# Designing a nanobody against a NUDIX domain protein

The target is a NUDIX domain-containing protein from Chloroflexota.

Target sequence: MAGKRDFGMGQIVEAVSAGAIILREVEGKLKIALAQHQKSPDDWALPKGHVEPGETIEQTARREVYEETGLSNIQLIKYLGLVTRQSVRDTGVIQLKKIHYYLAYSPIGHSEELPTDAKFKGVAWFTPEEILALVPHKEDLTFLKEQLEPLFS

The binder is a nanobody (VHH) of 121 residues, numbered sequentially along the chain, as the target is, with no antibody numbering scheme.

Starting design: QVQLVESGGGLVQAGGSLRLSCTASGYAFSKVASAWYRQAPGKERELVAAINVNGNTLYADSVKGRFTISRDNTKNTVSLQMDSLKPEDTAVYYCNANVFDRSRYGPIDFWGQGTQVTVSS

This is the structural model for those sequences.
């Protein structure tokens, strides 16, 4: 009988995250919240994080928004969709990241706007045009262009 | 059972200083963002200063450079040092903690009862 082949390469590791695109009207302009990383202050991100055991994607989004921005009074409006990122690690393992995004609104003046997650320093509000220059991942940028274009109209 | 106990309010002349203190029981300030708010007669409650777990701070523009928020994790206290006080700083000052409640999956505010600060001219 022939021996079995080794299947060690091509393994897929999946991670599921949830977060939000959070809107606010500031001085008559629609703006979006980005979280500032503590150790890389020029790095801005949409608030999101991993789904924990026993959480729904909505529960994860609410928790991660609170932890990463300090926004405590958000209103989830609707589910927007899924962004998928794929990378290959040096070991040959394929990392598949699935990120669910909600649309939310945060009224001005009701939150401390300081993250409770030690990885984050603060939150700031950007126009849709500004956010397109700040988001580092191509897949997130494509998703944002699709979702934000109706908001420009 | 979460309780916030404030101290340090009172009457002071303009240009003077006060230090407010807030001690928590039932949770640790080291694990959450905490804040001082104030409410003057006839006005809405407003944020004065906040501090997060990393020690990052936020101040209202009206108090920047005059007020300093700090946290002592060993005493489980958050303090507000108020210098160069103005009559406009007259208000009831409230200690606040905002925590994420996993049973409701949403934030809950805890408030102290408030301490009066009066700045006379």
């Amino acid at each position: 009988m022939a021996g079995k082949r080794d299947f060690g390469m091509g393994q897929i590791v999946e991670a599921v995250s949830a977060g939000a695109i959070i809107l606010r009207e500031v001085e008559g302009k629609l703006k979006i919240a980005l979280a500032q990383h503590q150790k890389s202050p020029d790095d801005w991100a949409l608030p999101k994080g991993h789904v924990e055991p026993g959480e729904t994607i909505e529960q994860t989004a609410r928790r991660e928004v609170y932890e990463e921005t300090g926004l405590s009074n958000i209103q989830l409006i609707k589910y927007l969709g899924l962004v998928t990122r794929q990378s290959v690690r040096d070991t040959g393992v394929i990392q598949l990241k699935k990120i669910h995004y909600y649309l939310a609104y945060s009224p001005i003046g009701h939150s401390e706007e300081l993250p409770t997650d030690a990885k984050f320093k603060g939150v700031a509000w950007f126009t849709p045009e500004e956010i397109l220059a700040l988001v580092p991942h191509k897949e997130d940028l494509t998703f944002l262009k699709e979702q934000l274009e109706p908001l420009f109209s | 059972q979460v309780q916030l106990v404030e101290s340090g309010g009172g009457l002071v002349q303009a240009g003077g200083s006060l230090r407010l203190s807030c001690t928590a029981s039932g949770y640790a300030f080291s694990k959450v963002a905490s804040a001082w708010y104030r409410q003057a007669p006839g006005k809405e409650r407003e944020l004065v200063a906040a501090i997060n777990v990393n020690g990052n701070t936020l101040y209202a523009d009206s108090v920047k450079g005059r007020f300093t928020i700090s946290r002592d994790n060993t005493k489980n206290t958050v303090s507000l040092q108020m210098d160069s006080l103005k009559p406009e700083d007259t208000a009831v000052y409230y200690c606040n903690a905002n925590v994420f409640d996993r049973s409701r999956y949403g934030p809950i505010d805890f408030w102290g009862q408030g301490t009066q600060v009066t700045v006379s001219s």

The site on the target has two main parts. One is a helical face bearing Q59, R62, R63, Y66 and E67, with loop residues E52, E55 and S72 nearby. The other is a loop running from H110 to F120, flanked by Q38 and K121. The nanobody's CDR3 covers the helix, while CDR2 and neighbouring framework residues meet the loop.

All structures and binding outcomes here come from computation, not experiment. Each variant is built from, and compared with, the best design so far, called the working design.

## 1. N56Y

With N56Y in place, the binder is predicted to bind much worse. N56, in CDR2, hydrogen-bonds to the target's Q38 and rests against K121. The variant has no reliable modelled pose, so its new contacts are unknown. A bulky ring may be unable to reproduce the short amide's bond to Q38.

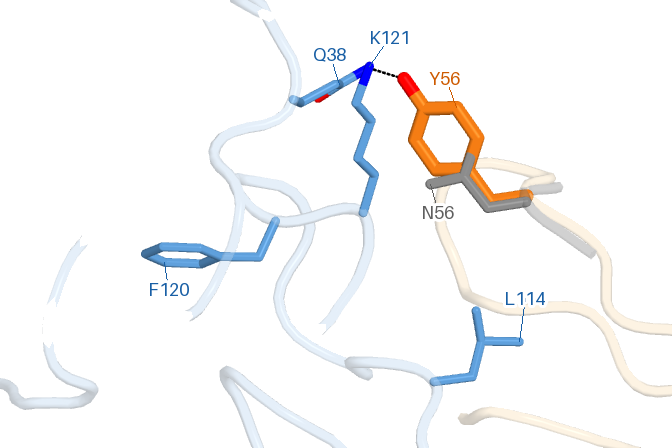
N56Y beside target Q38, L114, F120 and K121, with the old side chain gray, the new one orange and target residues blue. These views use one predicted model apiece and draw its polar contacts as dashes; some don't hold up in repeat predictions, and the text doesn't count them.

## 2. Y105Q

The Y105Q variant is predicted to be a far weaker binder. Y105, in CDR3, hydrogen-bonds to target E55 and lies against E55 and Q59. The glutamine variant cannot be placed with confidence. Glutamine can donate a hydrogen bond, but probably lacks tyrosine's reach and flat packing surface.

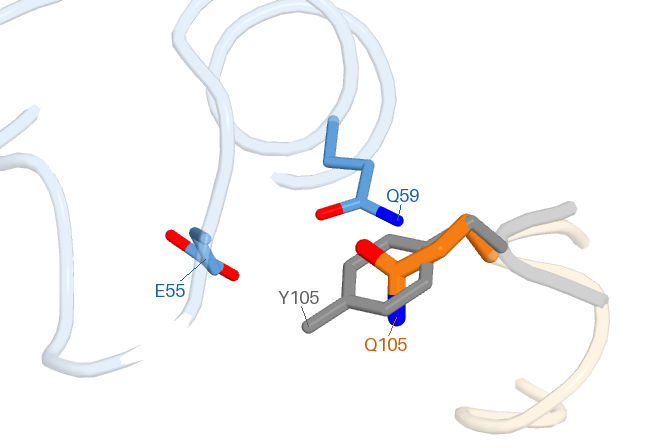
Y105Q laid onto the earlier design's pose, with target E55 and Q59.

## 3. R102F

When you put R102F into the binder, predicted affinity falls sharply. R102, in CDR3, forms salt bridges with target E52 and E55, although it also sits near the positive R63. No dependable pose emerges with phenylalanine. Losing the salt bridges likely costs more than removing the repulsion gains.

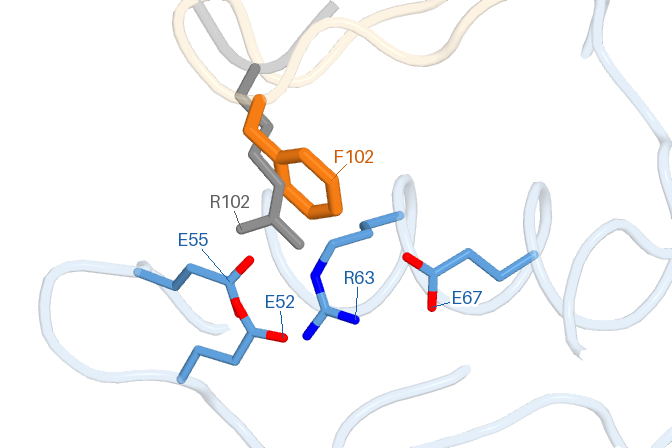
R102F laid onto the earlier design's pose, with target E52, E55, R63 and E67.

## 4. I51F and V53I

According to the model, I51F with V53I lowers affinity greatly. Both lie in CDR2, where I51 only grazes target L114 and V53 sits against T116 and A118. The variant's position on the target is uncertain. Added bulk could crowd the target loop or distort CDR2, but neither mutation can be blamed individually.

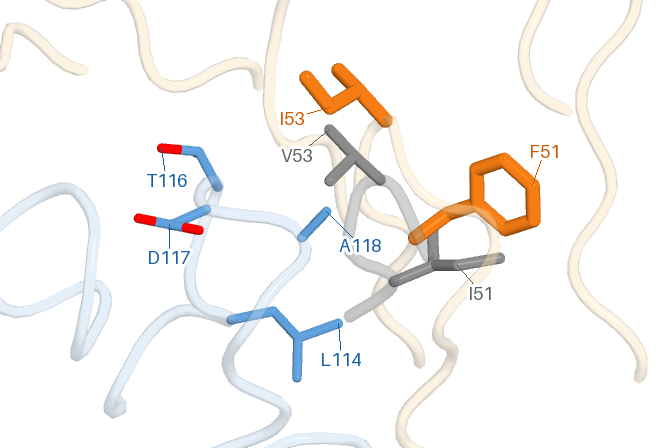
I51F and V53I near target L114, T116, D117 and A118.

## 5. A50L

The predicted effect of A50L is a large decrease in binding. A50, in CDR2, touches target E112, as do the binder's A35 and L47, while the binder's Y37 hydrogen-bonds to it. The leucine variant yields no trustworthy complex. The larger side chain plausibly takes up room that the glutamate needs.

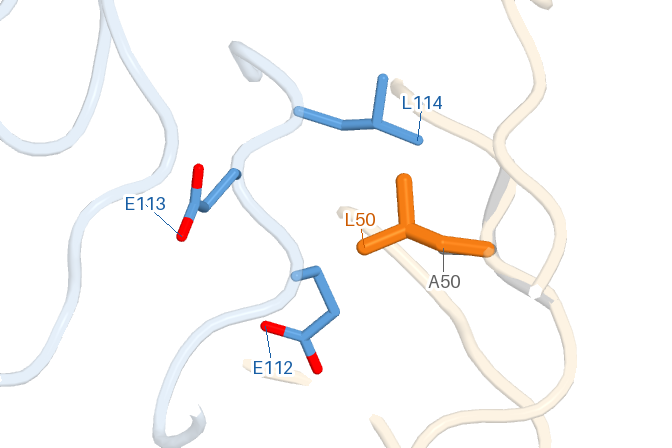
A50L laid onto the earlier design's pose, with target E112, E113 and L114.

## 6. V53H

V53H gives what is expected to be a much poorer binder. This time the CDR2 valine facing target T116 and A118 changes alone, and again the pose is unresolved. Histidine is larger and more polar, so the spot may prefer a compact nonpolar group.

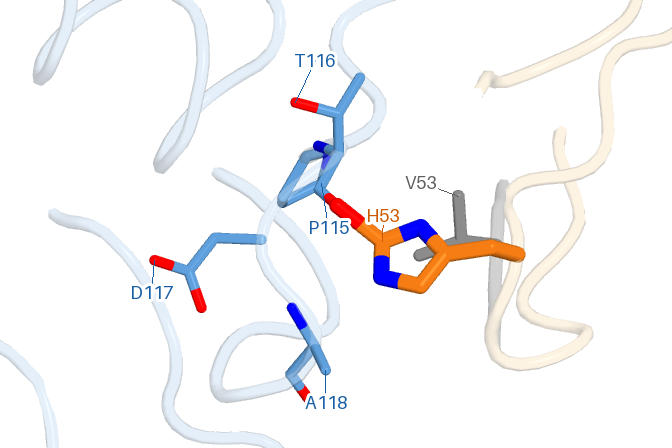
V53H near target P115, T116, D117 and A118.

## 7. Y105F

With Y105F in place, modelled binding is far worse. Phenylalanine keeps the CDR3 ring that lies against target E55 and Q59 but lacks the hydroxyl that bonds to E55, and no convincing pose results. Taken with Y105Q, this suggests that the position needs both the ring and the donor at its tip.

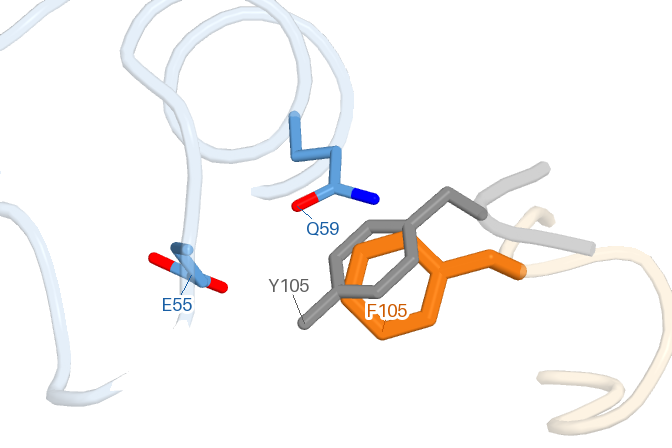
Y105F laid onto the earlier design's pose, with target E55 and Q59.

## 8. L58K

The L58K variant is predicted to be the stronger binder. L58, in CDR2, leans on target L114. Lysine preserves that contact and adds a hydrogen bond to the backbone of target E112, while the binder's Y37 now packs against E112 too. Lysine probably suits the spot because its hydrocarbon stem stands in for leucine and its amine reaches an acidic loop. L58K enters the working design.

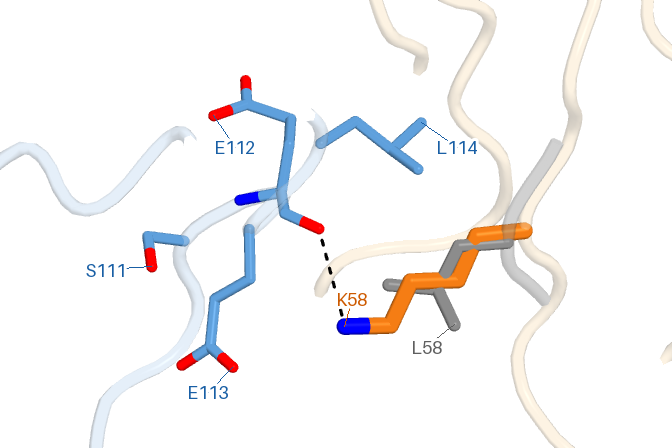
L58K beside target S111, E112, E113 and L114.

## 9. A33D

When you introduce A33D, computed affinity drops steeply. A33, in CDR1, just brushes target T116, and the aspartate variant has no well-defined pose. A slight contact does not guarantee spare room: aspartate may crowd the interface, or bring an unwelcome negative charge toward an already acidic loop.

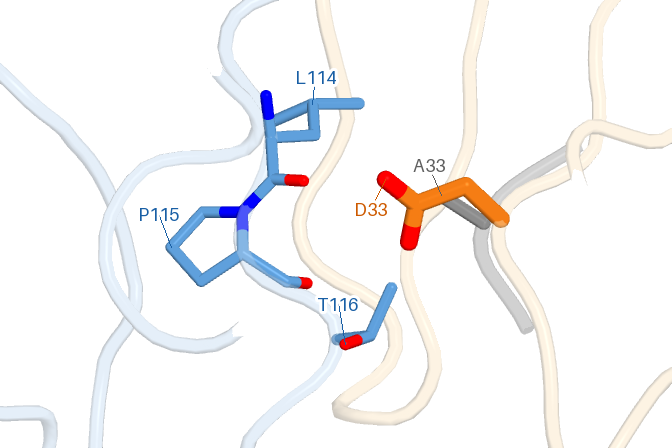
A33D near target L114, P115 and T116.

## 10. A33T and Y105L

According to the model, A33T with Y105L weakens binding greatly. Threonine enlarges the CDR1 residue beside target T116, and leucine removes the CDR3 ring and hydroxyl that meet target E55 and Q59. The complex cannot be modelled reliably. The earlier Y105 variants make leucine a reasonable suspect, but the two effects are not separated.

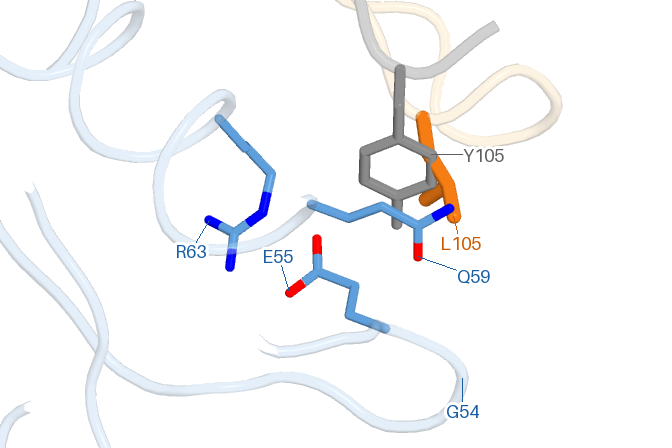
Y105L with target G54, E55, Q59 and R63.

## 11. F100L

The predicted change for F100L is a large loss of binding. F100, in CDR3, lies against R62, R63 and Y66 on the target helix. With leucine, the pose is uncertain. An aromatic face can pack against arginines and a tyrosine in ways that a smaller aliphatic group cannot, so hydrophobicity alone seems insufficient.

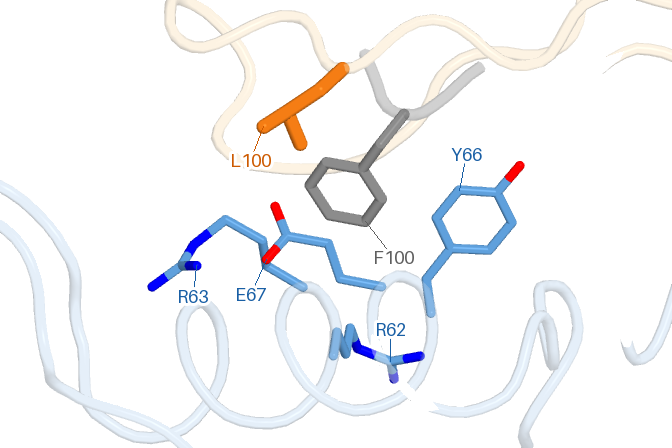
F100L against target R62, R63, Y66 and E67.

## 12. F100L and R102K

F100L with R102K is expected to make a much worse binder. In the current working design, CDR3's R102 forms salt bridges with target E52 and E67, still close to R63. Lysine keeps the charge, but the variant also loses the F100 ring on the helix and has no credible pose. Since F100L alone gives a large predicted loss, we learn little about R102K.

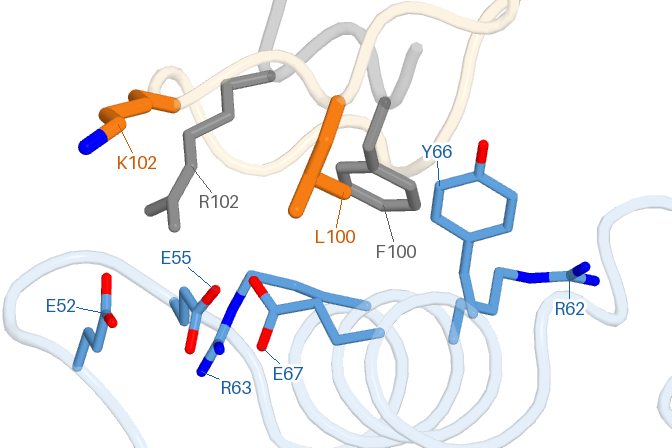
F100L and R102K with target E52, E55, R62, R63, Y66 and E67.

## 13. S103V and P107V

With S103V and P107V in place, the binder is predicted to bind better. Both are in CDR3. Position 103 makes no lasting target contact before or after, and V107 sits against target Y66 and S72, just as proline does.

The differences appear elsewhere. The binder's N98 gains a hydrogen bond to target E112, and its D109 no longer lies close to that like-charged glutamate. The binder's N54 leaves target A118 and bonds to the backbone of T116. A small adjustment of CDR3 may be responsible, but the mutated residues' own contacts do not explain the gain, and neither can be credited alone. Both are carried forward.

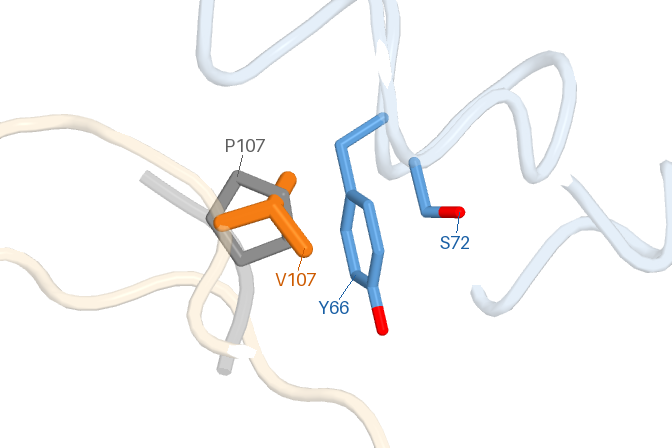
P107V beside target Y66 and S72.

## 14. F100D

The F100D variant is predicted to be by far the weaker binder. Aspartate might in principle pair with target R62 or R63, but it gives up the CDR3 ring that covers them and Y66, and no reliable complex forms in the model. As with F100L, the likely lesson is that this patch wants a broad aromatic surface.

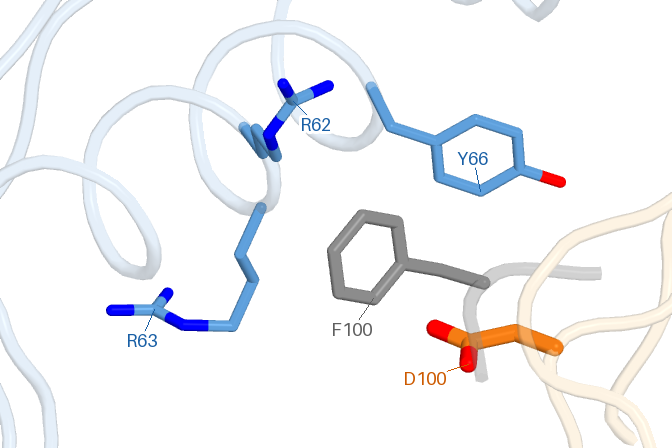
F100D laid onto the earlier design's pose, with target R62, R63 and Y66.

## 15. N98K

When you put N98K into the binder, predicted affinity rises. N98, in CDR3, hydrogen-bonds to target Y66 and E112. Lysine gives up the bonds to Y66, but forms a salt bridge with E112 and packs against E112 and S72. A full positive charge probably complements the enclosed glutamate better than a neutral amide does.

Other binder residues adjust as well. K58 now packs against target E112 while A35 loses touch with it, N54 moves from target T116 back to A118, and N56 picks up a hydrogen bond to target Q38. N98K is kept.

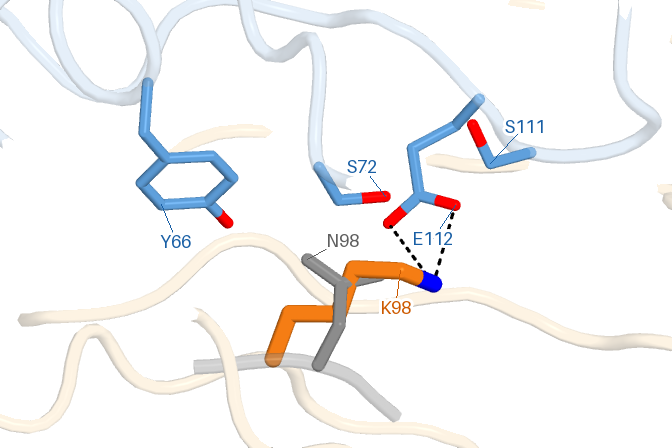
N98K with target Y66, S72, S111 and E112.

## The final design

The best design carries L58K, N98K, S103V and P107V. It is predicted to bind far better than the starting design, and its interface is modelled with confidence.

Final design: QVQLVESGGGLVQAGGSLRLSCTASGYAFSKVASAWYRQAPGKERELVAAINVNGNTKYADSVKGRFTISRDNTKNTVSLQMDSLKPEDTAVYYCNAKVFDRVRYGVIDFWGQGTQVTVSS

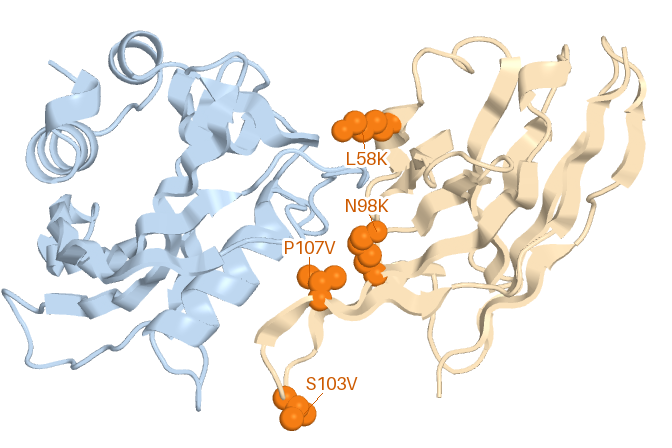
The final complex, with the target pale blue, the binder pale orange and side chains that differ from the start as orange spheres.

## What this target wants

Around target E112, the predictions favor lysine at binder positions 58 and 98, one reaching the backbone and the other the carboxylate. Binder Y37 supplies a further hydrogen bond, and position 50 does better as alanine than as leucine.

On and beside the target helix, they favor an aromatic F100 against R62, R63 and Y66, a positive R102 near the glutamates, and Y105 with both its ring and its hydroxyl toward E55. Valines at binder positions 103 and 107 are supported only as a pair.

Along the rest of the target loop, they favor compact binder residues: A33 and V53 by T116, and N56 bonding to nearby Q38. The changes to avoid are added bulk at these positions, an acid at 33 or 100, and loss of the aromatic rings or positive charge in CDR3.